# Side-chain swaps in an antibody Fv against a cytoplasmic protein from Bacilli

The target, a cytoplasmic protein from Bacilli: MEHPINAGLDYGYTLLLSMFAREVVVSGCMTQFGLKHANQFNQFNFASDIMEPFRPLVDKIVYENRNQPFPKIKRELFTLFSDTFVYNGKEMYLTNIVSDYTKKVVKALNNEGKGVPEFRI

The starting Fv, numbered sequentially along each chain: VH: QVQLVESGGGVVQPGRSLRLSCAASGFIFFAFMMHWVRQTTGKGLEWVAIITLTGNGKYYADSVKGRLTISRDNSKNTLYLQMNSLRVEDTALYYCARNFLDFRKAVLIMDIWGQGTMVTVSS VL: DIQMTQSPSTLSASVGDRVTITCRASQSIDDDLAWYQQKPGKAPNLLIYKADTLESGVPSRFSGSGSGTEFTLTISSLQPDDFATYYCQQDYYLFTFGQGTRVEIK

All structures and binding effects here are computed from models, not measured.

## VL Tyr93 to Asp

VL Tyr93 rests against target Met1, Phe70 and Pro71. The predicted verdict on Asp is beneficial, and this design becomes the baseline. Asp keeps only Pro71, while VH Tyr59 and VL Leu94 take up Met1 and VL Asp31 loses its salt bridge to target Arg75. A smaller side chain may let its neighbours settle closer.

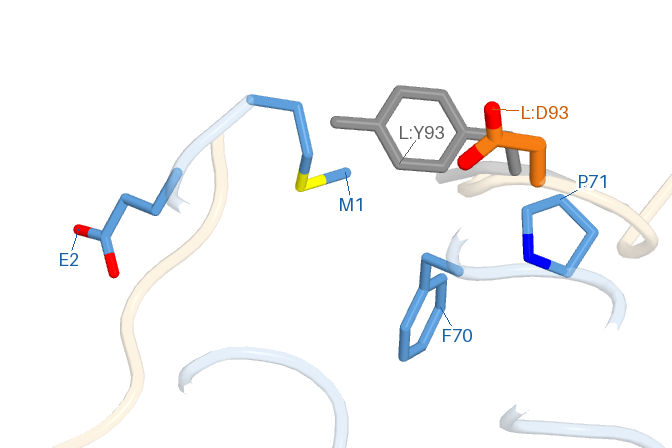
VL Tyr93 to Asp near target Met1, Phe70 and Pro71, with the old side chain gray, the new orange and the target blue. Throughout, dashed lines are the polar contacts of just the one model drawn; the discussion ignores those that don't recur across predictions.

## VH Phe32 to Ala, VL Tyr92 to Met

VH Phe32 has no stable target contact; VL Tyr92 touches target Pro71 and hydrogen-bonds through the backbone to Lys74. With both swaps introduced, predicted affinity falls. Met preserves both interactions and Ala adds none, leaving the loss unexplained.

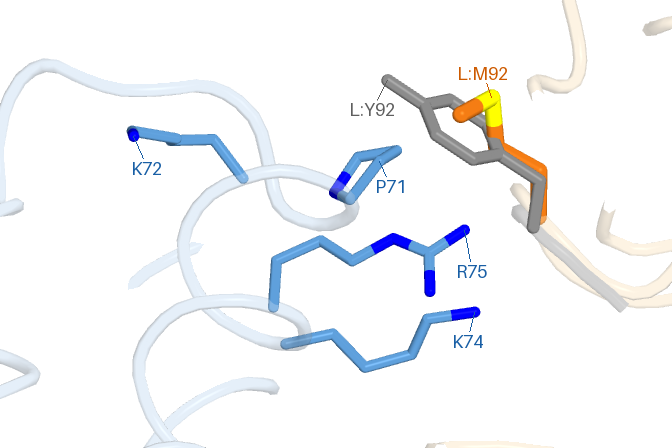
VL Tyr92 to Met near target Pro71, Lys74 and Arg75.

## VH Tyr59 to His, VL Asp93 to Phe

VH Tyr59 touches target Met1 and hydrogen-bonds to Asp10; VL Asp93 touches target Pro71. Should these swaps be adopted, the target is expected to be held far more weakly. No reliable binding arrangement emerges, and neither swap can be singled out.

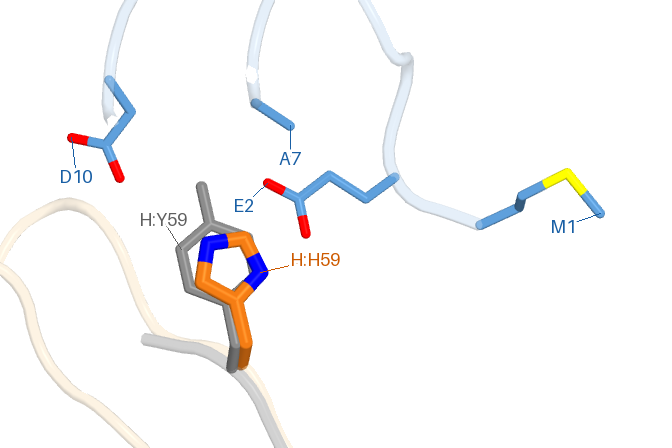
VH Tyr59 to His near target Met1 and Asp10.

## VH Tyr59 to Val, VH Phe103 to Tyr

VH Tyr59 meets target Met1 and Asp10, and VH Phe103 lies against target Ser18, Met19 and Phe81. The predicted verdict is strongly detrimental. The modelled complex is uncertain, but shortening residue 59 or burying a hydroxyl at 103 could be costly.

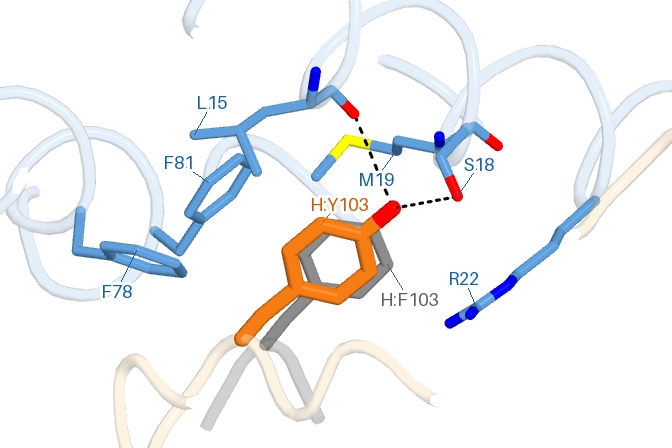
VH Phe103 to Tyr near target Ser18, Met19 and Phe81.

## VH Phe30 to Val, VL Tyr92 to Trp

VH Phe30 covers target Ala21, Gln43 and Phe44, while VL Tyr92 meets target Pro71 and Lys74. With this pair introduced, computed affinity drops. Val reaches only Phe44, Trp trades Pro71 for Arg75, and the Fv loses Met1. Poorer packing at either site may be responsible.

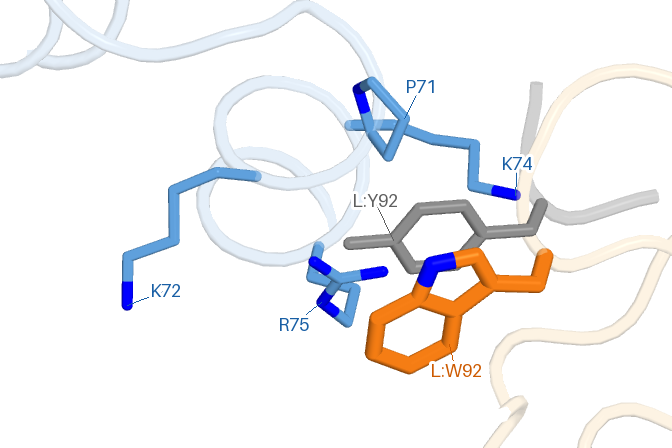
VL Tyr92 to Trp near target Pro71, Lys74 and Arg75.

## VL Tyr92 to Arg

Here only VL Tyr92, the partner of target Pro71 and Lys74, changes. Should Arg be adopted, the predicted hold is far weaker. Both interactions vanish, and Arg sits near target Arg75, where like charges probably repel.

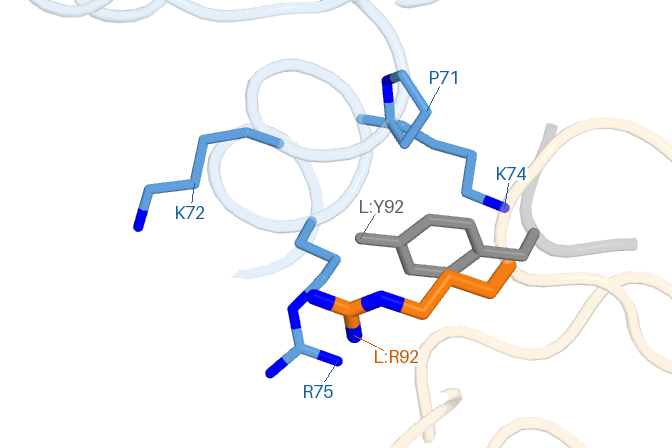
VL Tyr92 to Arg near target Pro71, Lys74 and Arg75.

## VH Thr52 to Tyr, VH Ala106 to Val

VH Thr52 only grazes target Thr14, and VH Ala106 touches target Phe78. The pair is predicted to be beneficial and joins the baseline. Tyr spreads over target Asp10, Tyr11 and Thr14, while Val adds Phe81. Either larger side chain may help by filling spare room against the target's helices.

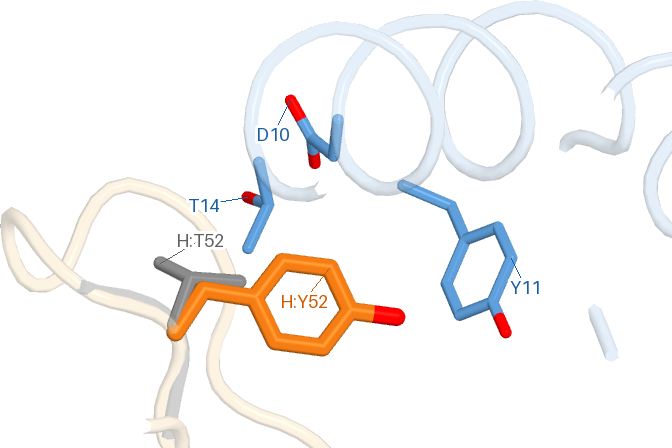
VH Thr52 to Tyr near target Asp10, Tyr11 and Thr14.

## VH Ala31 to Ile, VH Leu53 to Phe

VH Ala31 makes a backbone hydrogen bond to target Ser18; VH Leu53 nestles among target Thr14, Leu17, Ser18 and Phe44. With both enlarged, modelled affinity falls. Ile loses the bond and merely brushes Ala21 and Arg22, and Phe loses Phe44. The extra bulk may fit poorly.

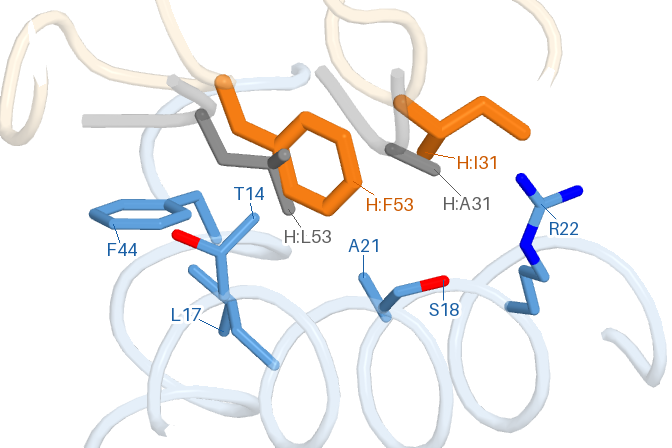
VH Ala31 to Ile and Leu53 to Phe near target Leu17, Ser18, Ala21 and Phe44.

## VH Leu53 to Phe, VL Asp30 to Glu

VH Leu53 spans target Thr14, Leu17, Ser18 and Phe44, and VL Asp30 forms a salt bridge with target Arg75. Should both swaps be made, the target is predicted to be held much more weakly. Glu keeps the bridge while Phe again misses Phe44, casting suspicion on the ring.

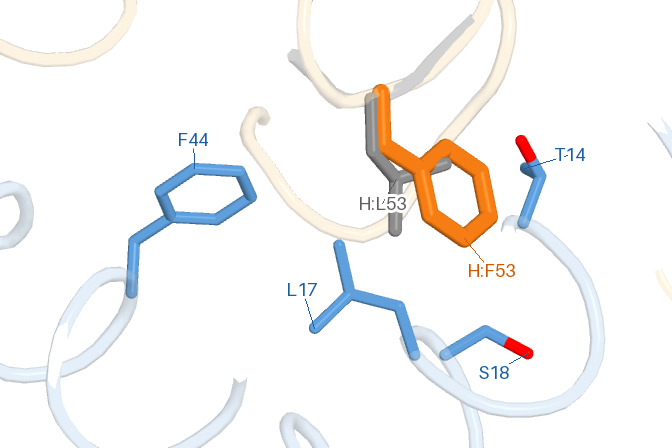
VH Leu53 to Phe near target Thr14, Leu17, Ser18 and Phe44.

## VH Tyr52 to His, VH Leu53 to Tyr

VH Tyr52 covers target Asp10, Tyr11 and Thr14, beside VH Leu53 on target Thr14, Leu17, Ser18 and Phe44. The computed verdict is strongly detrimental. The Fv finds no dependable placement, so the cause stays unclear.

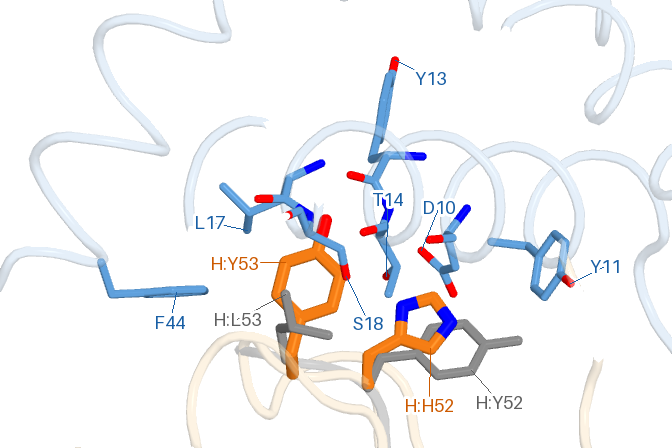
VH Tyr52 to His and Leu53 to Tyr, overlaid on the baseline's pose near target Tyr11, Thr14 and Phe44.

## VL Tyr92 to Val, VL Leu94 to Gln

VL Tyr92 engages target Pro71 and Lys74, and VL Leu94 touches target Met1. With these swaps introduced, predicted affinity falls sharply. The model cannot place the Fv convincingly; losing nonpolar surface at either position is a possible cause.

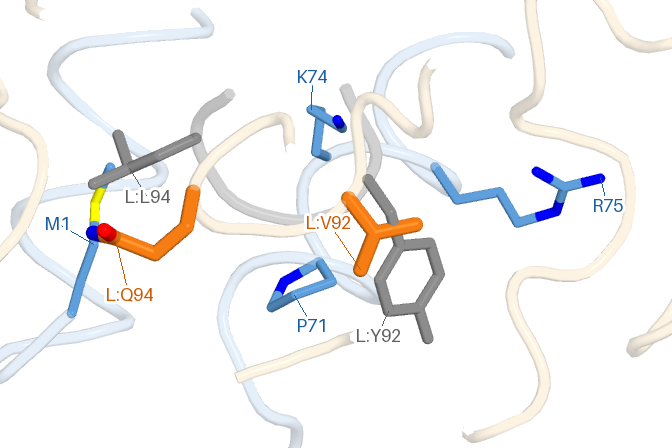
VL Tyr92 to Val and Leu94 to Gln near target Met1, Pro71 and Lys74.

## VL Asp30 to Glu

VL Asp30 pairs with target Arg75. Should Glu alone be adopted, the target is expected to be held about as tightly, so Asp stays. Glu also bridges to Lys72, but exposed salt bridges often add little. This implicates VH Phe53 in the earlier paired loss.

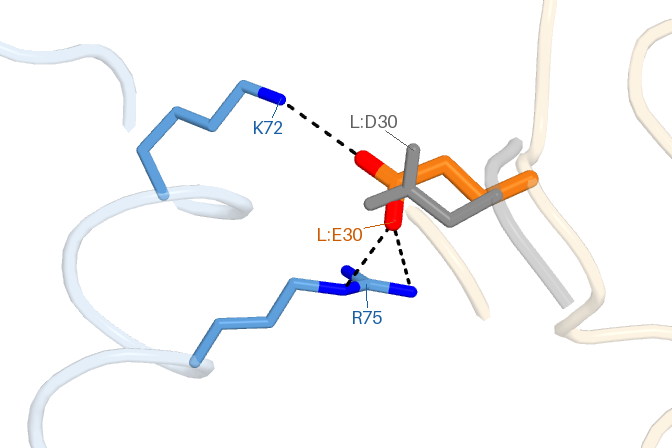
VL Asp30 to Glu near target Lys72 and Arg75.

## VH Leu53 to Tyr, VL Asp30 to Trp

VH Leu53 reaches from target Thr14 to Phe44, and VL Asp30 balances target Arg75. The predicted verdict is heavily detrimental. Tyr gains a hydrogen bond to Ser18 but loses Phe44; Trp leans on Arg75 without a salt bridge. Either loss could matter.

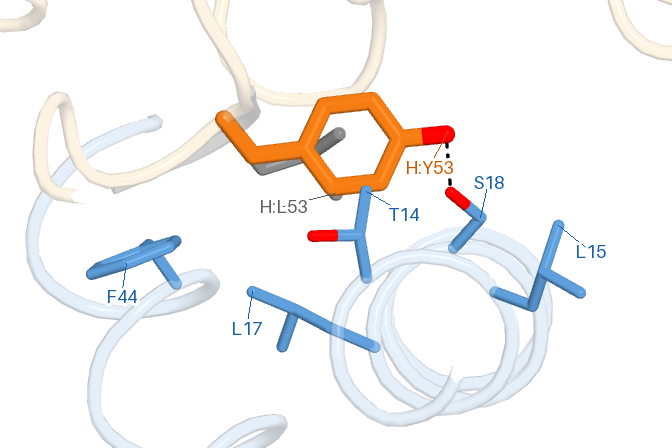
VH Leu53 to Tyr near target Leu17, Ser18 and Phe44.

## VH Phe30 to Tyr, VH Leu101 to Phe

VH Phe30 contacts target Ala21, Gln43 and Phe44, while VH Leu101 touches only target Leu15. With both swaps introduced, predicted affinity rises, giving a new baseline. Tyr hydrogen-bonds to Gln43, and Phe extends to Phe78 and Phe81, plausibly burying more hydrophobic surface. VH Tyr59 loses its bond to target Asp10.

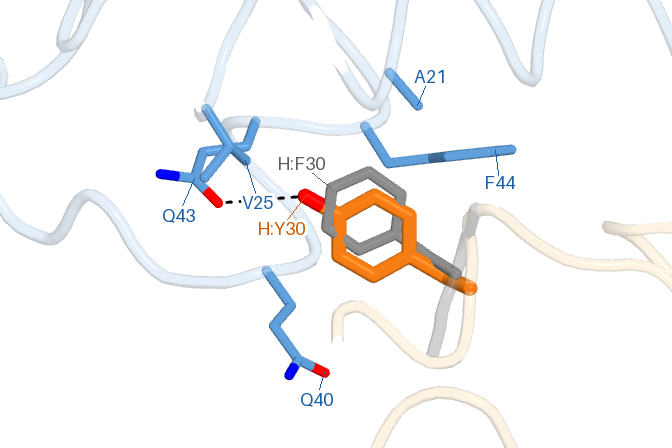
VH Phe30 to Tyr near target Ala21, Gln43 and Phe44.

## VH Phe101 to Ile, VH Val106 to Ala

Both VH residues touch target Phe78 and Phe81, and Phe101 also meets Leu15. Should the pair be adopted, the predicted hold is about equally tight, and the baseline stands. Both lose Phe81 but keep Phe78, and VH Phe103 gains target Leu15. This patch apparently accepts more than one hydrophobic arrangement.

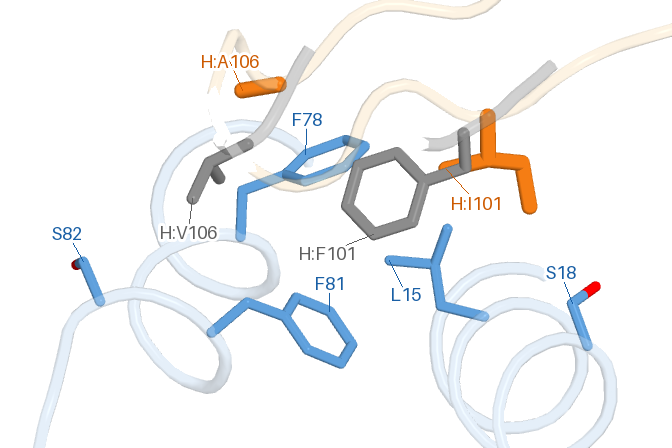
VH Phe101 to Ile and Val106 to Ala near target Leu15, Phe78 and Phe81.

## VH Phe101 to Leu, VL Asp91 to Thr

VH Phe101 contacts target Leu15, Phe78 and Phe81; VL Asp91 makes a backbone hydrogen bond to target Lys74. The computed verdict is detrimental. Thr keeps that bond, while Leu gains a backbone bond to Arg22 but leaves both aromatics. Reduced packing may be responsible, as may removing an acid near Lys74.

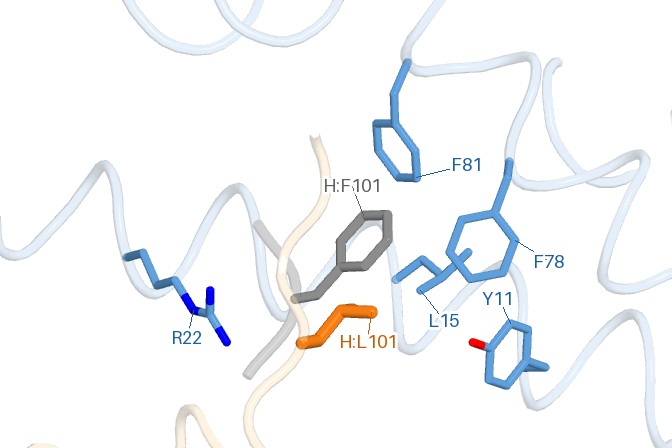
VH Phe101 to Leu near target Leu15, Arg22, Phe78 and Phe81.

## VH Tyr30 to Phe

VH Tyr30 touches target Ala21 and Phe44 and hydrogen-bonds to Gln43. With Phe restored, predicted affinity holds steady, and Tyr stays. Phe contacts all three residues, so the hydroxyl seems dispensable and the earlier paired gain probably comes from VH Phe101.

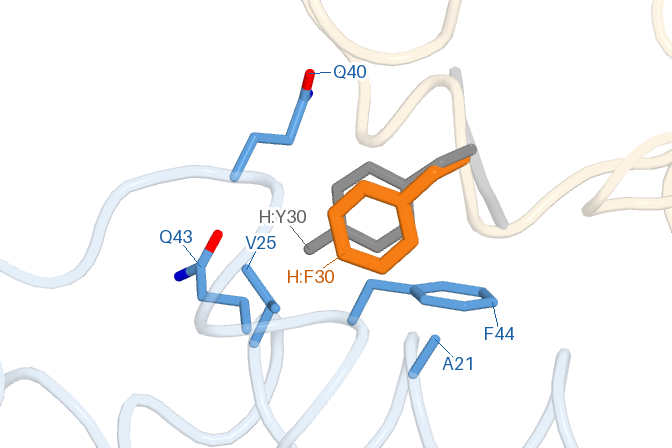
VH Tyr30 to Phe near target Ala21, Gln43 and Phe44.

## The resulting Fv

The best design carries VH Tyr30, Tyr52, Phe101 and Val106 with VL Asp93. Its interface is modelled with confidence, and its predicted binding is far better than at the start.

Its sequence: VH: QVQLVESGGGVVQPGRSLRLSCAASGFIFYAFMMHWVRQTTGKGLEWVAIIYLTGNGKYYADSVKGRLTISRDNSKNTLYLQMNSLRVEDTALYYCARNFFDFRKVVLIMDIWGQGTMVTVSS VL: DIQMTQSPSTLSASVGDRVTITCRASQSIDDDLAWYQQKPGKAPNLLIYKADTLESGVPSRFSGSGSGTEFTLTISSLQPDDFATYYCQQDYDLFTFGQGTRVEIK

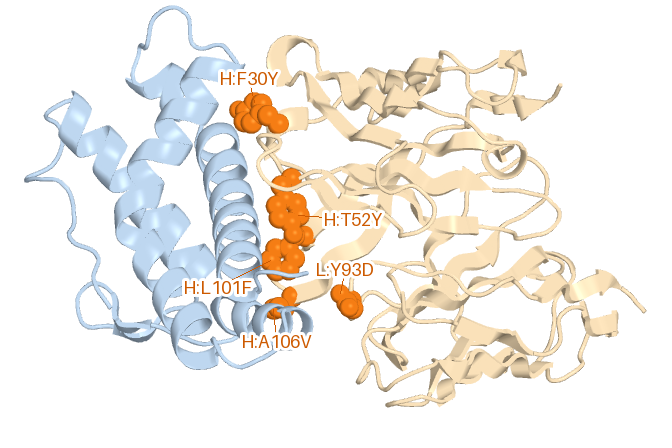
The whole complex, with the target pale blue, the Fv pale orange and the changed side chains as orange spheres.

## What the target wants

The predictions favor hydrophobic side chains at VH 101, 103 and 106, covering target Leu15, Met19, Phe78 and Phe81. Phe suits 101 and 103, although Ile101 with Ala106 serves about as well as Phe101 with Val106. They also favor a ring at VH 30 against target Ala21 and Phe44, Leu at VH 53, and Tyr at VH 52 and 59, though the evidence for those tyrosines comes from paired swaps.

On VL, they favor Tyr92 against target Pro71, Asp rather than Tyr at 93, and acids facing target Arg75, with Asp or Glu at 30.

Avoid rings at VH 53 and a positive charge at VL 92, and do not assume that an extra hydrogen bond or salt bridge will improve predicted affinity.